# Fitting a nanobody to an NfeD-like domain

A lone tryptophan sits where the target's strands give way to a long closing loop, offering a broad ring for packing and a ring NH for hydrogen bonding. The target is an NfeD-like C-terminal domain-containing protein from Mycobacteriales, and the binder is a nanobody of 121 residues. All structures and binding effects here are computed, not measured.

Target sequence: MEDPVLGSTGKLTSPIRGAGMLGEVLVAIRGGTELYIARSTEPLDAGTTVLVVTVHPGRIVDVVPWIPLDLGPGGDISK

Starting nanobody: QVQLVETGGGLVQPGGSLRLSCTASGFTFRDYIMNWVRQAPGKGLEWLSSISARSGRTLYADSVKGRFTISRDNAKNTLYLQMNSLQPDDTAVYFCAKQTPLPGGFYRPYWGQGTQVTVSS

Numbering runs sequentially along each chain rather than following an antibody scheme. The tryptophan is target Trp66, met at the outset by the nanobody's Asn35, Trp47 and Gln99. Every replacement is made in the nanobody, whose binding loops are CDR1, CDR2 and CDR3. Each trial builds on, and is compared with, the best design so far, the current lead.

## 1. L59V and G104I

Leu59 in CDR2 rests against target Leu69, while the backbone of Gly104 in CDR3 hydrogen-bonds to target Lys11. Would L59V with G104I hurt the binder's grip?

Prediction: No, binding should hold steady, and neither replacement is kept. Val59 still reaches Leu69, but Ile104 loses the hydrogen bond. New contacts with target Asp70 and Ser78 may compensate.

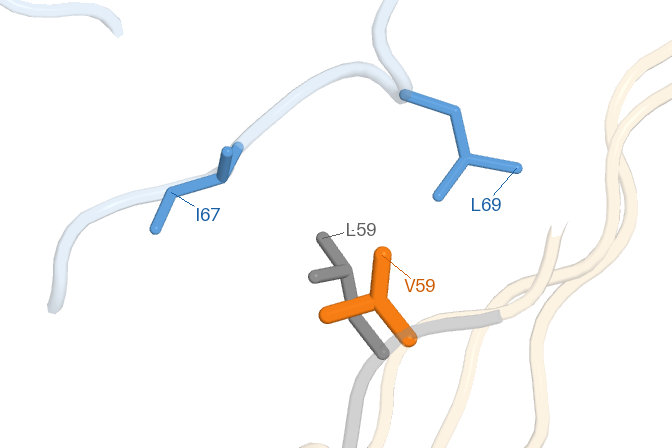
L59V beside target Ile67 and Leu69, with the old side chain gray, the new one orange and target residues blue. The close-ups each come from a single predicted structure, whose polar contacts are dashed; the text follows the consensus of the predictions, so the two can differ.

## 2. R57L

Arg57 in CDR2 only grazes target Leu69. Does R57L strengthen the binder's hold?

Prediction: No, modelled binding gets weaker. No reliable pose emerges, so contacts cannot explain the loss.

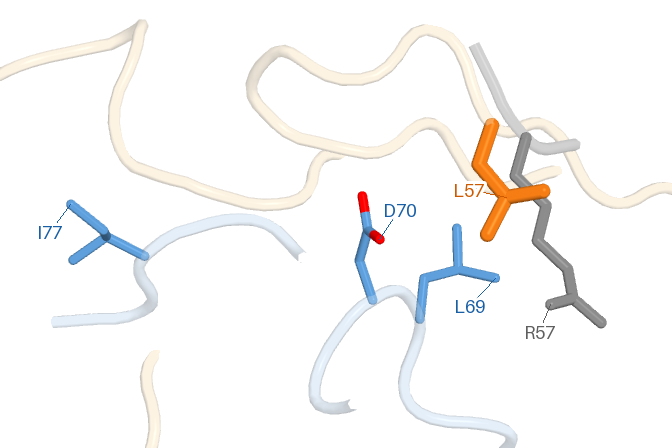
R57L near target Leu69, Asp70 and Ile77.

## 3. D31R

Asp31 in CDR1 has no consistent partner on the target. Does reversing its charge with D31R make a better or a worse binder?

Prediction: Neither; computed binding stays comparable. Arg31 lies against target Gly74 and Gly75, which probably offer little surface to bury. The current lead stands.

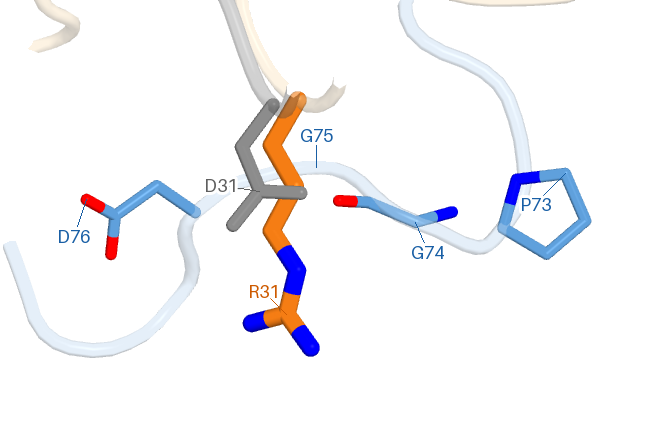
D31R with target Pro73, Gly74, Gly75 and Asp76.

## 4. R57Y

Return to Arg57 and its faint contact with target Leu69. Is the aromatic replacement R57Y likely to make the binder stickier?

Prediction: No, likely less sticky. The variant cannot be placed on the target with confidence, leaving the cause open.

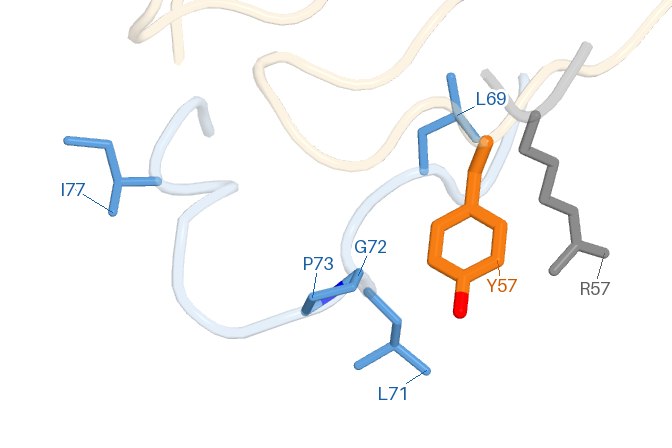
R57Y among target Leu69, Leu71, Gly72, Pro73 and Ile77.

## 5. I33T and A53K

Ile33 in CDR1 packs against target Leu71, and Ala53 in CDR2 brushes target Asp76. Should I33T with A53K count as a gain-of-binding variant?

Prediction: No, the computed effect is about neutral, and the pair is set aside. Both new residues skim the target loop, the pose shifts, and CDR3 gives up some contacts. Why this costs so little is unclear.

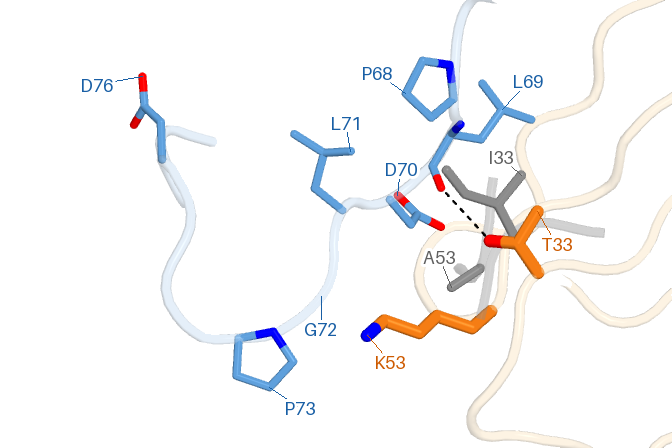
I33T and A53K beside target Pro68 through Pro73, and Asp76.

## 6. A53N

Now take Ala53 alone, just within reach of target Asp76. Would A53N hurt the grip?

Prediction: No, binding is expected to hold steady. Asn53 only brushes target Leu71 and Gly75, its amide apparently finding no partner there. Alanine stays.

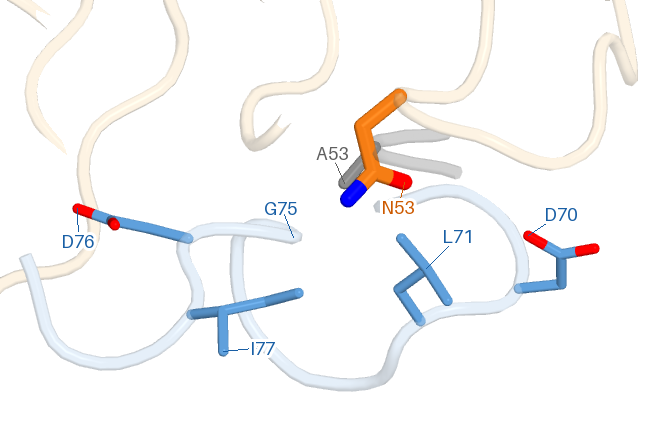
A53N near target Asp70, Leu71, Gly75, Asp76 and Ile77.

## 7. Q99T

Gln99 in CDR3 both hydrogen-bonds to target Trp66 and lies against it. Does Q99T strengthen the hold?

Prediction: Yes, modelled binding strengthens, and this becomes the current lead. Thr99 keeps the packing without the hydrogen bond, while contacts elsewhere with target Leu69 and Gly10 lapse. That bond seems dispensable, although the contacts do not explain the gain.

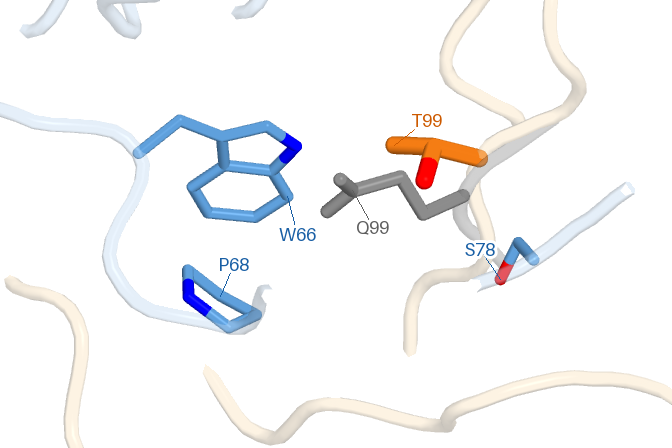
Q99T with target Trp66, Pro68 and Ser78.

## 8. F106L

Phe106 in CDR3 spreads across target Lys11, Leu26, Ala28 and Thr33. Would you expect F106L to give a better or a worse binder?

Prediction: A far worse one in the computation, with no trustworthy pose. Leucine is smaller than phenylalanine and may anchor CDR3 too poorly when the rest of that loop is unchanged.

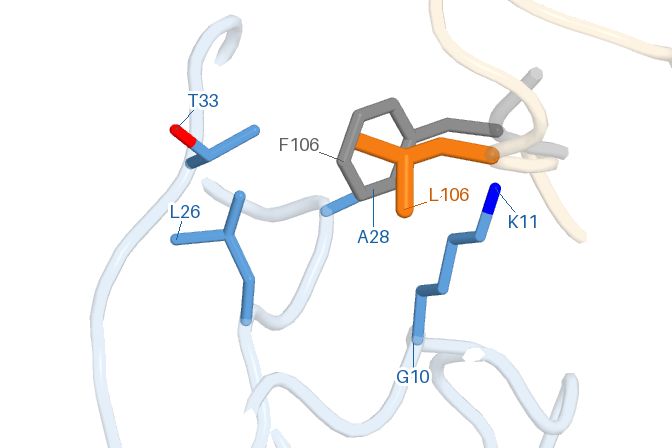
F106L facing target Gly10, Lys11, Leu26, Ala28 and Thr33.

## 9. F106L and P109F

Phe106 covers that same patch, while Pro109, also in CDR3, sits against target Ser8 and Thr9. Is F106L with P109F likely to make the binder stickier?

Prediction: Yes, likely stickier, and both replacements enter the current lead. Leu106 meets target Gly10 and Ala28, and Phe109 spans target Thr9, Leu51 and Trp66. Binder Tyr107 now also touches Trp66, and binder Asn35 trades packing against it for a hydrogen bond.

Since F106L alone fares badly on the same background, the rescue points to Phe109, whose ring plausibly supplies another hydrophobic anchor. Whether leucine itself helps is unknown, because P109F is not tried alone.

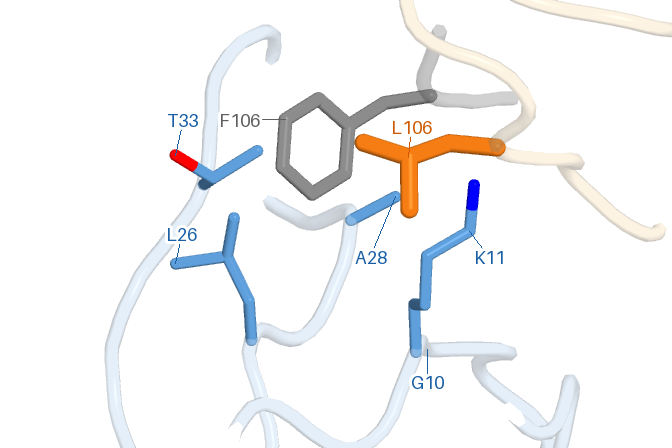
F106L, from the paired replacement, with target Gly10, Lys11, Leu26, Ala28 and Thr33.

## 10. I51W and Y107T

Ile51 in CDR2 grazes target Leu69. Tyr107 in CDR3 nestles among target Thr9, Thr49, Trp66 and Pro68, its backbone hydrogen-bonded to Thr9. Should I51W with Y107T be considered a gain in binding?

Prediction: No, a large loss is expected. Thr107 keeps only the backbone bond, Trp51 makes no lasting contact, and the pose moves. Losing the tyrosine ring is a plausible cause, but the bulky tryptophan could also disturb the nanobody.

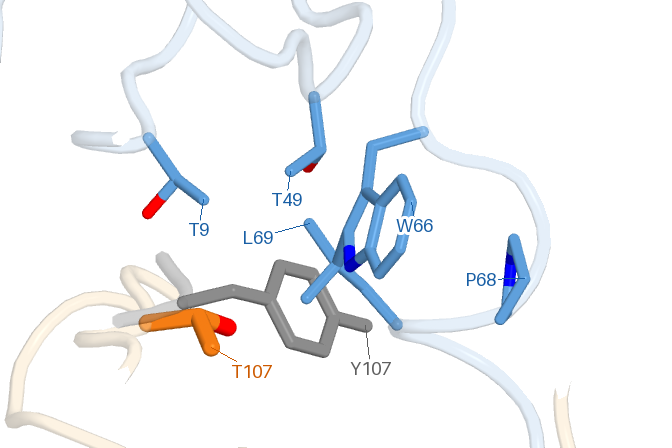
Y107T among target Thr9, Thr49, Trp66, Pro68 and Leu69.

## 11. S50P

Ser50 in CDR2 lightly touches target Trp66 and Leu69. Would S50P hurt the grip?

Prediction: Yes, modelled binding weakens sharply. Pro50 packs against Leu69, but hydrogen bonds vanish between binder Asn35 and target Trp66, and binder Gly104 and target Lys11. Proline, rigid and lacking a backbone NH, may distort the binding face.

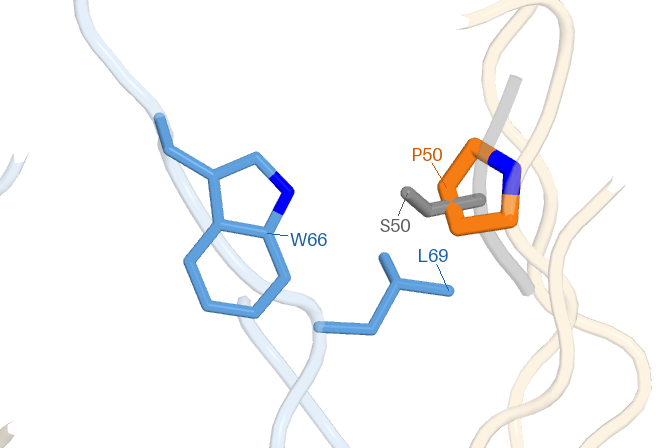
S50P beside target Trp66 and Leu69.

## 12. T99E

Thr99 in CDR3 leans on target Trp66. Does introducing a negative charge with T99E strengthen the hold?

Prediction: Yes, computed binding strengthens, and Glu99 joins the current lead. It hardly touches Trp66, and binder Asn35 loses its hydrogen bond there. In CDR2, however, Ser50 now packs against target Leu69, Ser55 hydrogen-bonds to target Asp76, and Arg57 to the backbone of target Leu71. The benefit may therefore be indirect, through better seating of the target loop.

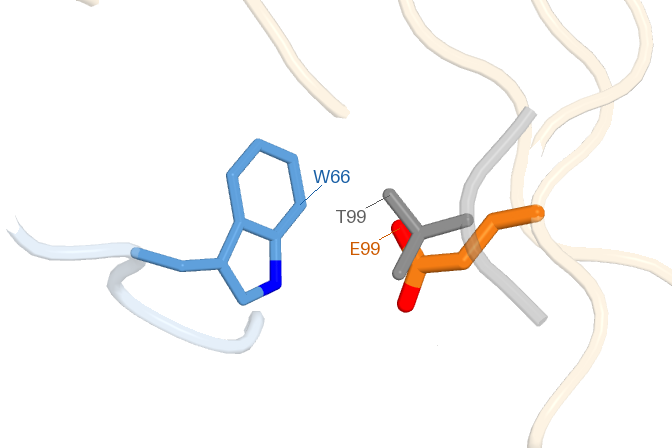
T99E beside target Trp66.

## 13. T58L

Thr58 in CDR2 makes only glancing contact with target Leu69. Does T58L give a better or a worse binder?

Prediction: Neither; expected binding stays comparable. Leu58 is just as peripheral, so its larger hydrophobic surface probably goes unused. Threonine remains.

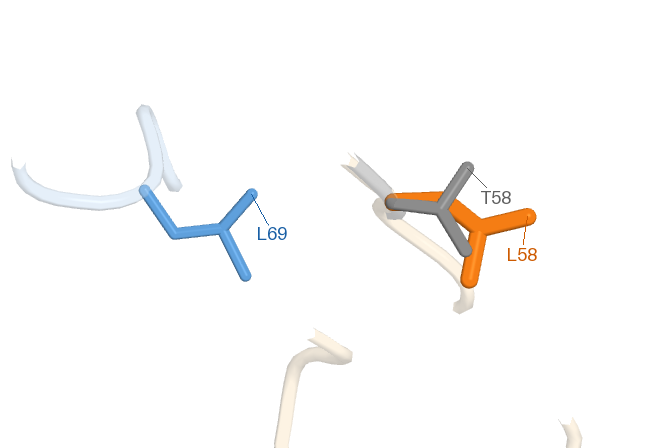
T58L near target Leu69.

## 14. L106A

Leu106 in CDR3 now covers target Thr9, Gly10, Lys11 and Ala28. Is L106A likely to make the binder stickier?

Prediction: No, likely far less sticky. Ala106 scarcely reaches Thr9 and Ala28, and binder Phe109 loses target Leu51. A methyl group seems too small for this patch, even with Phe109 present.

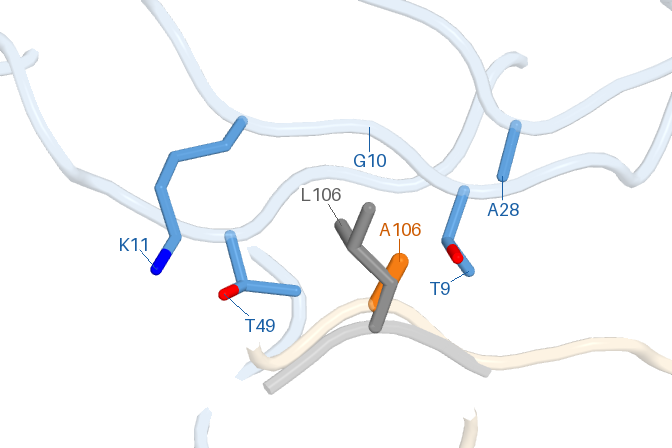
L106A facing target Thr9, Gly10, Lys11, Ala28 and Thr49.

## 15. R57L

In the current lead, Arg57 lies along target Leu71 and hydrogen-bonds to its backbone. In this setting, should R57L count as a gain in binding?

Prediction: No, computed binding falls steeply. Leu57 packs against target Leu69 and Leu71, and CDR1 gains contacts with the target's tail. Leucine's side chain cannot donate a hydrogen bond, however, and extra packing appears to be no substitute.

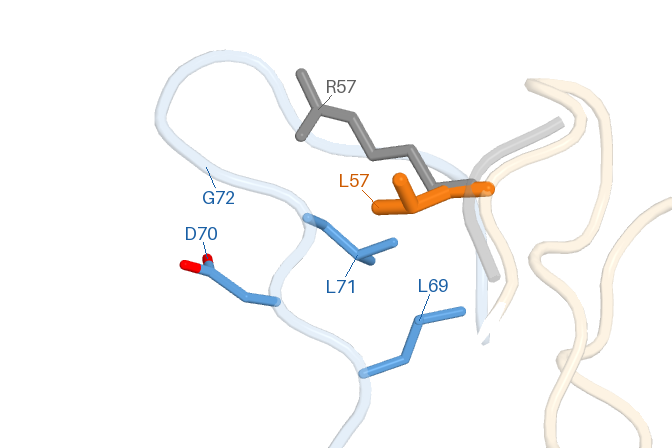
R57L with target Leu69, Asp70, Leu71 and Gly72.

## 16. R57Y

Arg57 still holds target Leu71. Would R57Y, which offers a ring and a hydroxyl group, hurt the grip?

Prediction: Yes, binding is expected to weaken greatly. Tyr57 meets target Leu69 and Gly72 without the hydrogen bond, and binder Ile33 swaps target Leu71 for Ile77 and Ser78. Leucine and tyrosine also lose in trials 2 and 4, before that bond appears, so arginine's charge or flexibility may matter too.

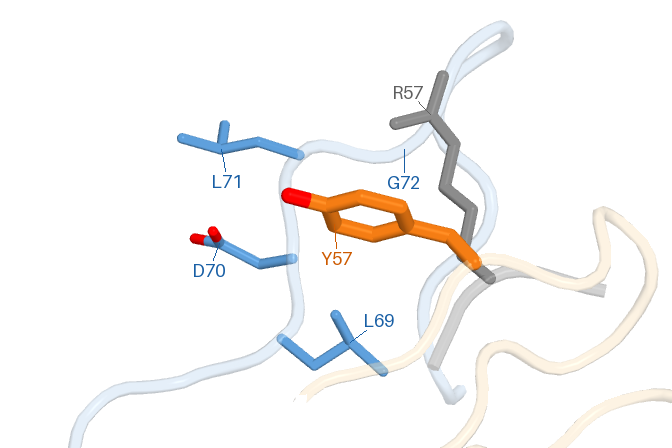
R57Y with target Leu69, Asp70, Leu71 and Gly72.

## 17. R54K

Arg54 in CDR2 touches target Ser78 and hydrogen-bonds through its backbone to target Asp76. Does R54K strengthen the hold?

Prediction: No, modelled binding gets much weaker. Lys54 merely skims Asp76, and binder Arg57 lets go of target Leu71. The charge is preserved, which suggests that arginine's broad, flat tip helps organize this region.

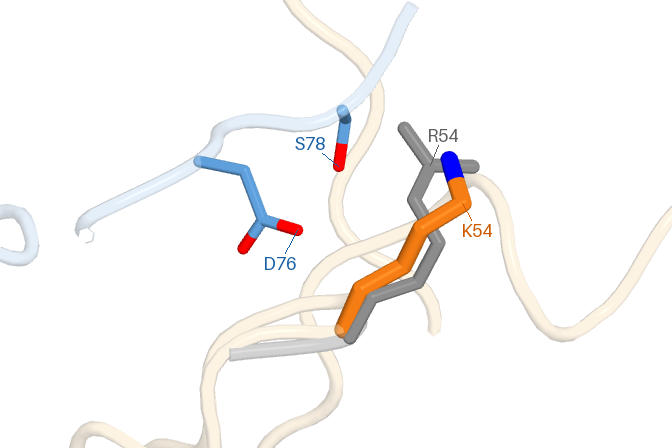
R54K near target Asp76 and Ser78.

## 18. S52T

Ser52 in CDR2 sits at the fringe of target Leu69, Leu71 and Asp76. Does adding a methyl group with S52T make a better or a worse binder?

Prediction: A far worse binder is expected. Thr52 presses against those same residues, but binder Ile33, Leu106 and Phe109 lose target Leu71, Thr9 and Leu51, respectively. The added bulk may push the partners out of alignment.

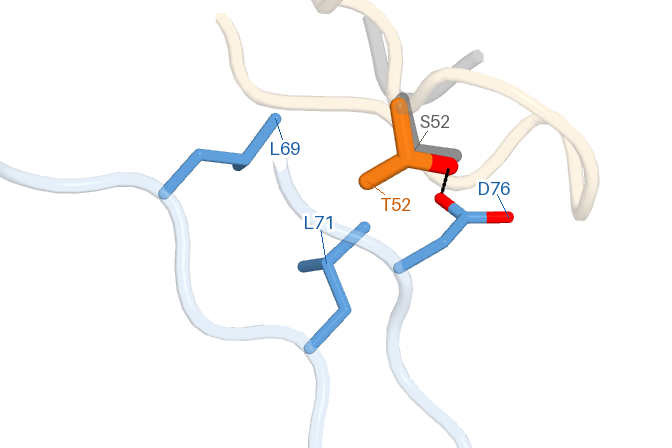
S52T among target Leu69, Leu71 and Asp76.

## What this target wants from a binder

The best design comes from trial 12. It carries Q99E, F106L and P109F relative to the start and is predicted to bind far better, with a confidently modelled interface.

Final nanobody: QVQLVETGGGLVQPGGSLRLSCTASGFTFRDYIMNWVRQAPGKGLEWLSSISARSGRTLYADSVKGRFTISRDNAKNTLYLQMNSLQPDDTAVYFCAKETPLPGGLYRFYWGQGTQVTVSS

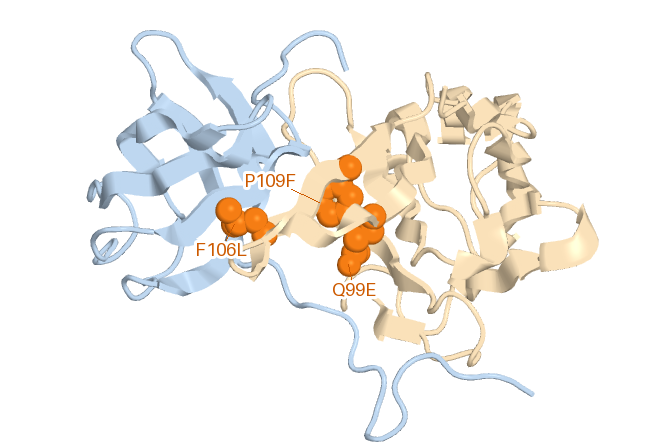
The final complex, with the target pale blue, the binder pale orange and side chains that differ from the start as orange spheres.

Over the target's strands and Trp66, the predictions favor substantial hydrophobic side chains in CDR3: phenylalanine at 109, leucine at 106 when that ring accompanies it, and probably tyrosine at 107. At 99 they prefer glutamate, with no need for a direct bond to Trp66. In the framework, which these trials leave untested, Leu45 pairs backbones with target Val53, Trp47 meets target Trp66, and Phe95 and Trp111 touch target Met1.

Along the target loop from Leu69 to Ser78, the predictions favor a polar CDR2: small serines at 50 and 52 and arginines at 54 and 57, with Ser55 bonding to target Asp76. They argue against proline at 50, threonine at 52, lysine at 54, leucine or tyrosine at 57, and alanine at 106, even where the replacement looks conservative or adds local packing.